The binder covers a surface of Entamoeba histolytica cysteine proteinase 1 made mostly of loops, rich in asparagine, glycine and serine, together with a short helical stretch. The binder itself is a helical miniprotein of 74 residues. All structures here are predicted, and every change in binding is a computed estimate, not a measurement.

Target sequence: APKAVDWRKKGKVTPIRDQGNCGSCYTFGSIAALEGRLLIEKGGDSETLDLSEEHMVQCTREDGNNGCNGGLGSNVYNYIMENGIAKESDYPYTGSDSTCRSDVKAFAKIKSYNRVARNNEVELKAAISQGLVDVSIDASSVQFQLYKSGAYTDKQCKNNYFALNHEVCAVGYGVVDGKECWIVRNSWGTGWGEKGYINMVIEGNTCGVATDPLYPTGVEYL

Starting binder: VTDSDLLFVLLNSIRKGDDLFNAASANLLENYADEITEDILEEARKRLENESDRNKEYYREFVERYRAEKAKRQ

At the start, the binder's first helix lies against target Val142, Gln145 and Leu146, and its second against Ala139, Ser140 and their neighbours. Binder Lys16, between the two, reaches target Trp188. Each mutant is built on and compared with the baseline, the best design so far.

## Mutant 1: D5W/L20Y

D5W/L20Y ranks far worse than the starting design. Binder Asp5 originally rests on target Leu146, and Leu20 on target Ala139 and Ser140. With both enlarged, the binder cannot be placed reliably, so contacts cannot show which swap is responsible.

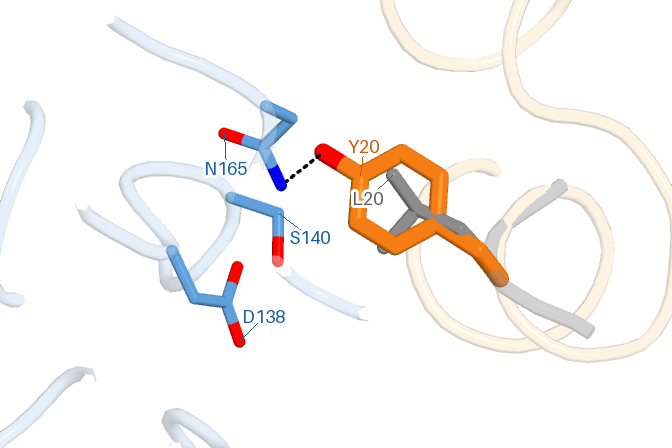
L20Y near target Asp138, Ser140 and Asn165, with the old binder overlaid on the new pose, the old side chain gray, the new one orange and target residues blue. Throughout, dashed lines are the polar contacts of just the one model drawn; some don't hold up in repeat predictions, and the text doesn't count them.

## Mutant 2: F8Y/L20F

F8Y/L20F is a better predicted binder and becomes the baseline. In the second helix, Phe20 keeps leucine's contacts with target Ala139 and Ser140 and adds Gln145, Asn165 and Trp188, suggesting that the ring fills this site more fully. Binder position 8 shifts from target Gln145 to Leu146, and Ser13 loses its hydrogen bond to Gln145. Either swap may contribute to the gain.

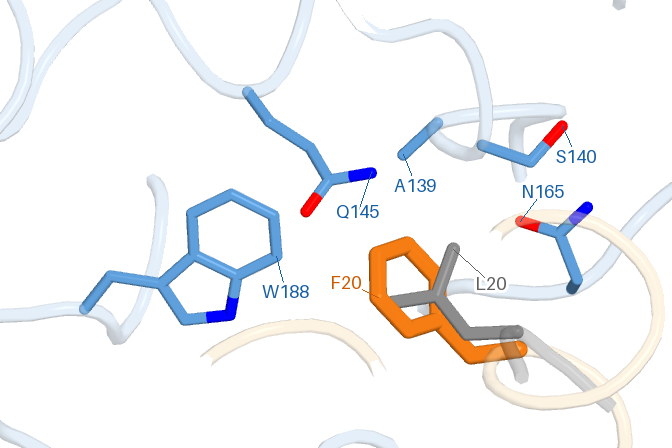
L20F among target Ala139, Ser140, Gln145, Asn165 and Trp188.

## Mutant 3: Y8K/N27R/T37S

Y8K/N27R/T37S is expected to reduce affinity. Binder Lys8 gives up packing on target Leu146 and sits near Lys148. Arg27 gains a salt bridge to target Asp138, but loses asparagine's hydrogen bond to the Val142 backbone and approaches Lys158. Repulsion from these target lysines may outweigh the new bridge. Binder position 37 makes no lasting contact in either form.

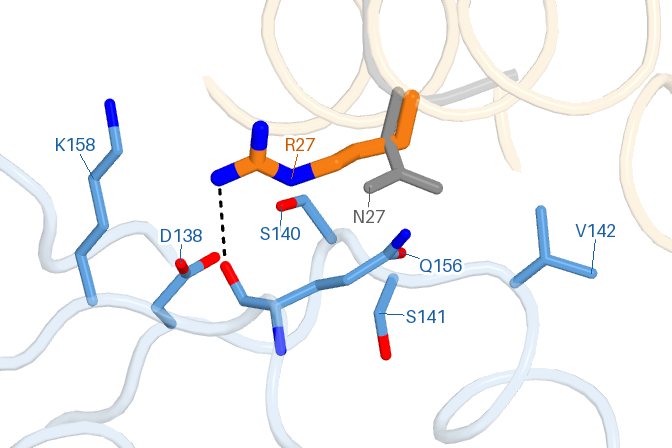
N27R with target Asp138, Val142, Gln156 and Lys158.

## Mutant 4: Y8M/F20H/Y32M

Y8M/F20H/Y32M is a much poorer predicted binder. It removes the rings that lie on target Leu146 and Val142, and puts a smaller, more polar ring at binder position 20. Lost nonpolar packing is a plausible cause, but there is no dependable model of the complex to confirm it.

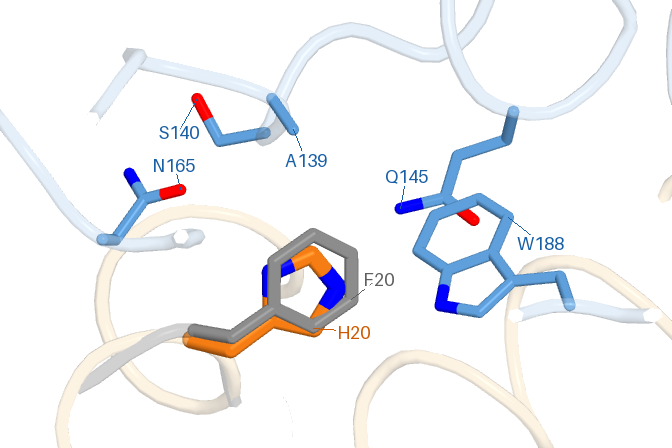
F20H beside target Ala139, Gln145, Asn165 and Trp188.

## Mutant 5: V9T/L28F

With V9T/L28F, the design ranks far worse. Val9, in the binder's first helix, touches target Val142, Gln145 and Leu146, whereas Thr9 retains only Val142. Binder position 28 meets Val142 before and after. A hydroxyl in place of a methyl probably suits this largely nonpolar patch poorly, although the bulk of Phe28 could also matter.

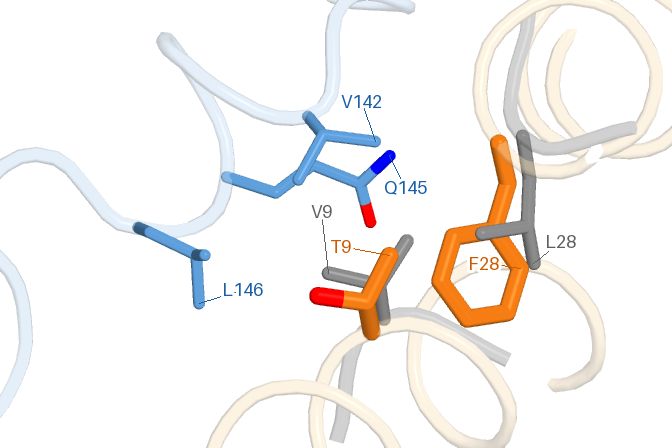
V9T/L28F facing target Val142, Gln145 and Leu146.

## Mutant 6: Y8F/N27V/K46E

Y8F/N27V/K46E ranks worse than the baseline. Binder Asn27 hydrogen-bonds to target Gln156 and the Val142 backbone, while valine loses both bonds and only grazes the surface. Phe8 keeps target Leu146 and adds Gln145, and binder position 46 stays off the interface. The uncompensated loss at position 27 seems the likeliest cause.

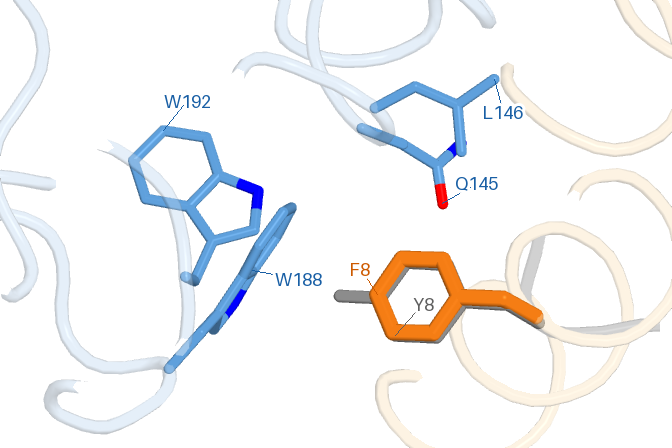
Y8F near target Gln145, Leu146, Trp188 and Trp192.

## Mutant 7: N12L/N27H

N12L/N27H is expected to reduce affinity sharply. Binder Leu12 trades a hydrogen bond to target Gln145 for packing against Gln145 and Trp188. His27 bonds to target Ser140 instead of Val142 and Gln156, and binder Arg15 loses its backbone bond to target Cys22. The added contacts apparently do not replace the original polar ones.

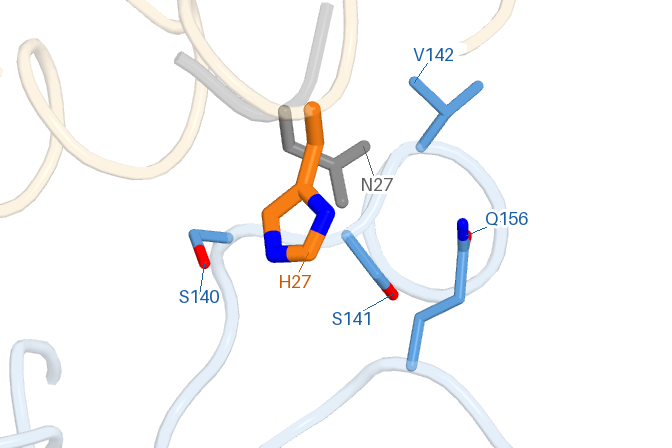
N27H alongside target Ser140, Ser141, Val142 and Gln156.

## Mutant 8: S13L/A24H

S13L/A24H ranks far worse. In the baseline, binder Ser13 just reaches target Gln145, and Ala24 sits against target Ser140. Larger side chains may crowd these spots, but the mutant's placement is too uncertain to tell.

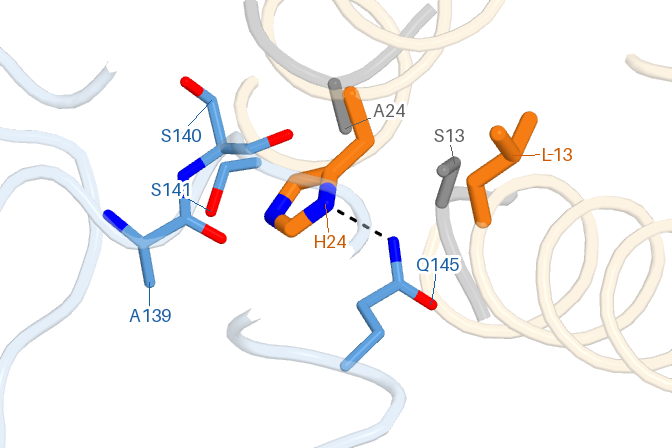
S13L/A24H with target Ala139, Ser140, Ser141 and Gln145.

## Mutant 9: A23S/N27Y

A23S/N27Y gives a far poorer predicted binder. Binder Ser23 gains a hydrogen bond to the backbone of target Ser140, while Tyr27 lies against target Val142 and Gln156 without asparagine's bonds to them. In the first helix, Tyr8 leaves target Leu146 and Val9 leaves Gln145, which suggests an unfavorable shift in how the binder sits.

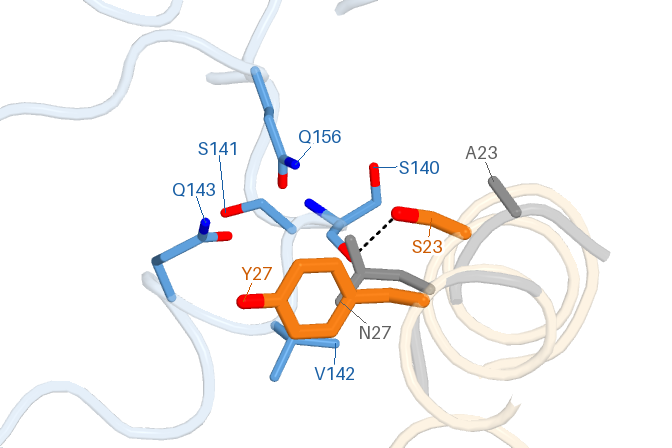
A23S/N27Y near target Ser140, Val142 and Gln156, with the old binder overlaid on the new pose.

## Mutant 10: K16N/D18S/N27W

K16N/D18S/N27W ranks slightly better, and all three swaps carry forward. Binder Trp27 forfeits asparagine's hydrogen bonds but spreads across target Ser140, Ser141, Val142, Gln143 and Gln156, so its broad ring may repay the loss. Asn16 bonds to target Gln19 and Trp188 in place of lysine's bonds to Gly20 and Gly23. The backbone of Ser18 bonds to target Asn69, and binder Arg54 gains a salt bridge to target Asp97. The small gain cannot be assigned to one swap.

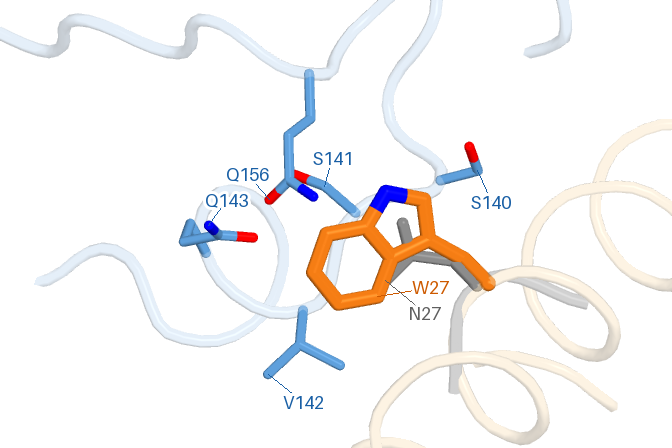
N27W with target Ser140, Ser141, Val142, Gln143 and Gln156.

## Mutant 11: S13T/F20N

For S13T/F20N, a large drop in affinity is expected, and no reliable bound arrangement emerges. Binder Ser13 has little contact to lose, whereas Phe20 spans target residues including Ala139, Gln145 and Trp188. A short polar amide probably cannot stand in for that ring.

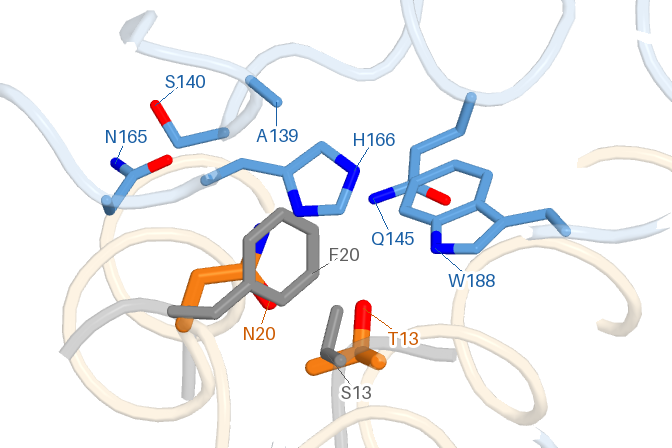
S13T/F20N near target Ala139, Gln145, Asn165, His166 and Trp188.

## Mutant 12: Y8I/E51Y

Y8I/E51Y is a poorer predicted binder. Binder Ile8 only brushes target Leu146, where tyrosine packs, and Tyr51 touches target Asn21 without glutamate's hydrogen bond. Binder Arg15 also moves onto target Trp188 as Asn16 loses hold of it. The cost may lie in this wider rearrangement as much as in the swapped side chains.

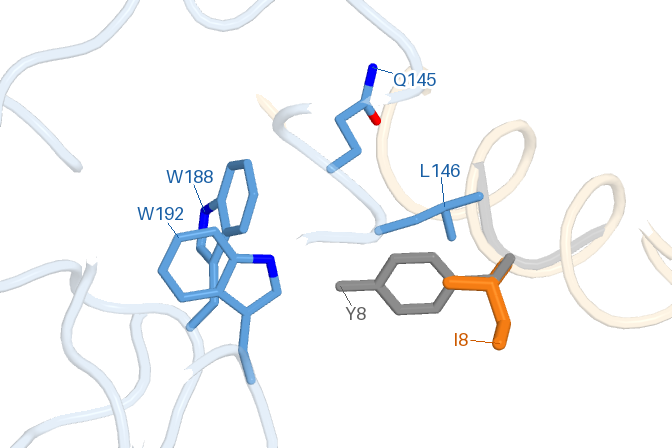
Y8I beside target Gln145, Leu146, Trp188 and Trp192.

## Mutant 13: R15G/E51G

R15G/E51G ranks about the same, and the baseline stays. Both binder positions lose their hydrogen bonds and packing with target Asn21, while Gly15 keeps the backbone bond to target Cys22. The contacts with Asn21 therefore appear to add little, perhaps because water satisfies these polar groups about as well.

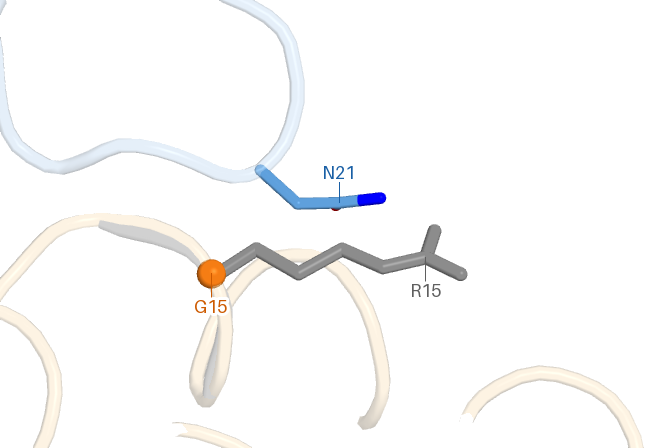
R15G next to target Asn21.

## Mutant 14: N16K/D19R

N16K/D19R is expected to enhance affinity slightly and becomes the baseline. Binder Asp19 scarcely reaches target Asn165, whereas the longer Arg19 lies against it and hydrogen-bonds to the Leu164 backbone. The restored Lys16 rests on target Gln19 and Trp188 and bonds to the Gly20 backbone, replacing asparagine's bonds. Long hydrogen-bond donors may suit these loop carbonyls, though neither swap is tested alone.

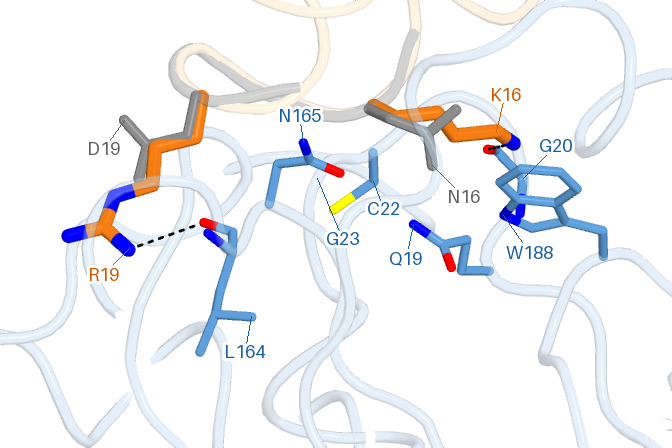
N16K/D19R with target Gln19, Gly20, Leu164, Asn165 and Trp188.

## Mutant 15: S13T/Y58N

S13T/Y58N leaves predicted affinity essentially unchanged and is not kept. Binder Thr13, like serine, only skims target Gln145, and Asn58 drops tyrosine's hydrogen bond to target Asn69. That bond seems dispensable. The apparent tolerance of Thr13 also points to F20N as the main problem in mutant 11.

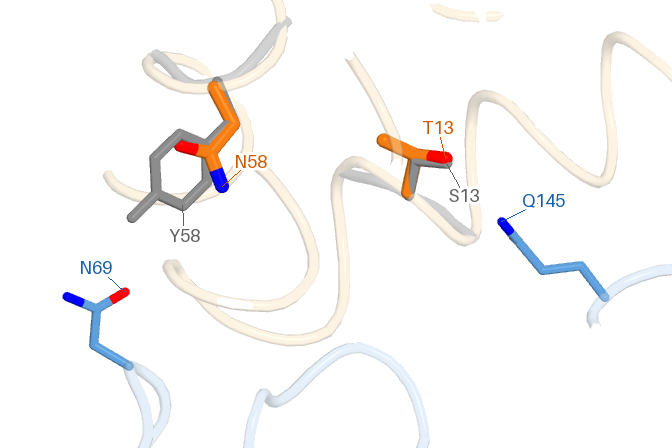
S13T/Y58N with target Asn69 and Gln145.

## Mutant 16: S13I/W27Y

S13I/W27Y ranks worse. Binder Tyr27 covers much the same target residues as tryptophan and adds a hydrogen bond to Gln143, while Ile13 gains no real contact. Elsewhere, binder Ser18 loses its bonds to target Asn69. The smaller ring or the bulkier residue 13 could be responsible, and the contacts do not settle which.

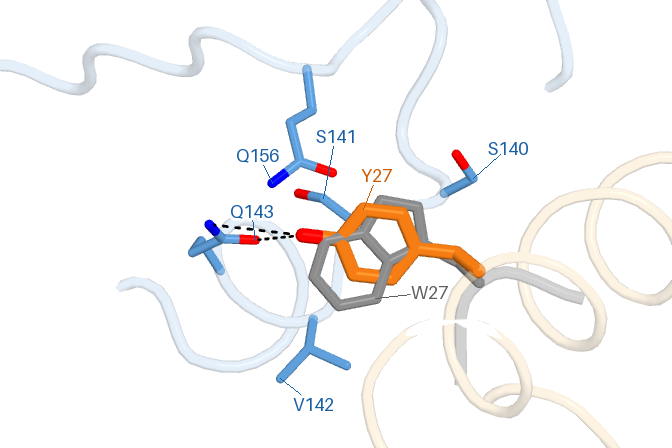
W27Y against target Ser140, Val142, Gln143 and Gln156.

## Mutant 17: S13V/E51Q

S13V/E51Q is a poorer predicted binder than the baseline. Binder Val13 hardly meets target Gln145, and Gln51 stays on target Asn21 but loses the hydrogen bond. Since mutant 13 sheds that bond without evident cost, Val13 is the likelier cause, although its contacts do not show why.

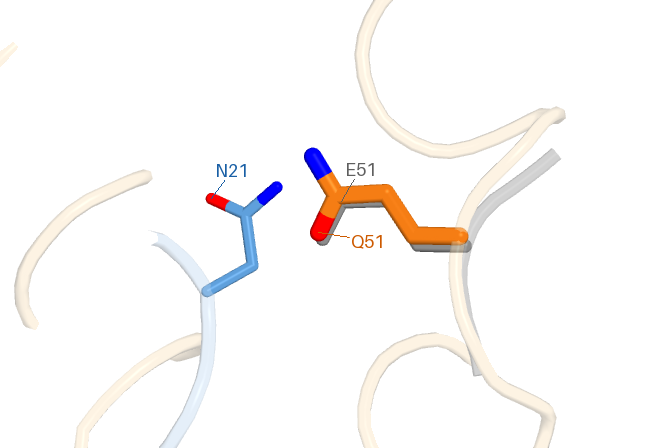
E51Q beside target Asn21.

## The final design

The best design is mutant 14, which ranks far better than the start and has a confidently predicted interface. It carries F8Y/D18S/D19R/L20F/N27W, with position 16 back at its original lysine.

Final binder: VTDSDLLYVLLNSIRKGSRFFNAASAWLLENYADEITEDILEEARKRLENESDRNKEYYREFVERYRAEKAKRQ

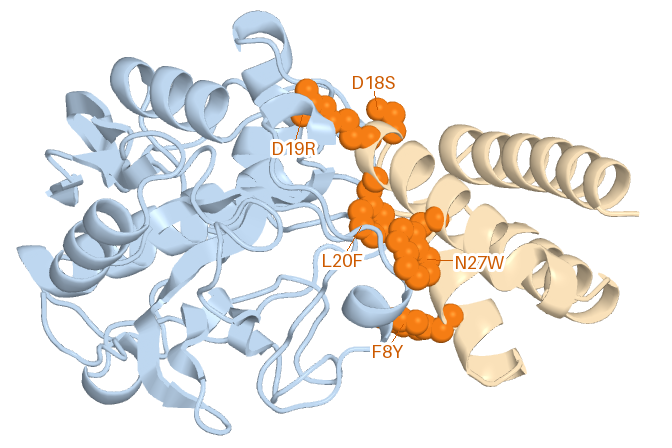
The whole final complex, with the target pale blue, the binder pale orange and side chains that differ from the start as orange spheres.

## What the target wants

Because every mutant combines swaps, preferences at single positions are inferences. The predictions favor a nonpolar center, with binder Phe20 against target Ala139, Gln145 and Trp188, Val9 on target Val142, Gln145 and Leu146, and Tyr8 on Leu146. At binder position 27 they favor tryptophan's broad packing along target Ser140 to Gln143, with hydrogen-bonding asparagine as the alternative.

Around this center, the favored design uses polar contacts. Binder Asn12 bonds to target Gln145, Ser18 to target Asn69, and the long Lys16 and Arg19 to the target backbone at Gly20 and Leu164. The side chains of binder Arg15, Glu51 and Tyr58 appear less important.

The predictions argue against more polar residues at binder positions 9 and 20, larger nonpolar residues at 13, and bulk at 24. They also disfavor positive charge at binder positions 8 and 27, which lie near target Lys148 and Lys158.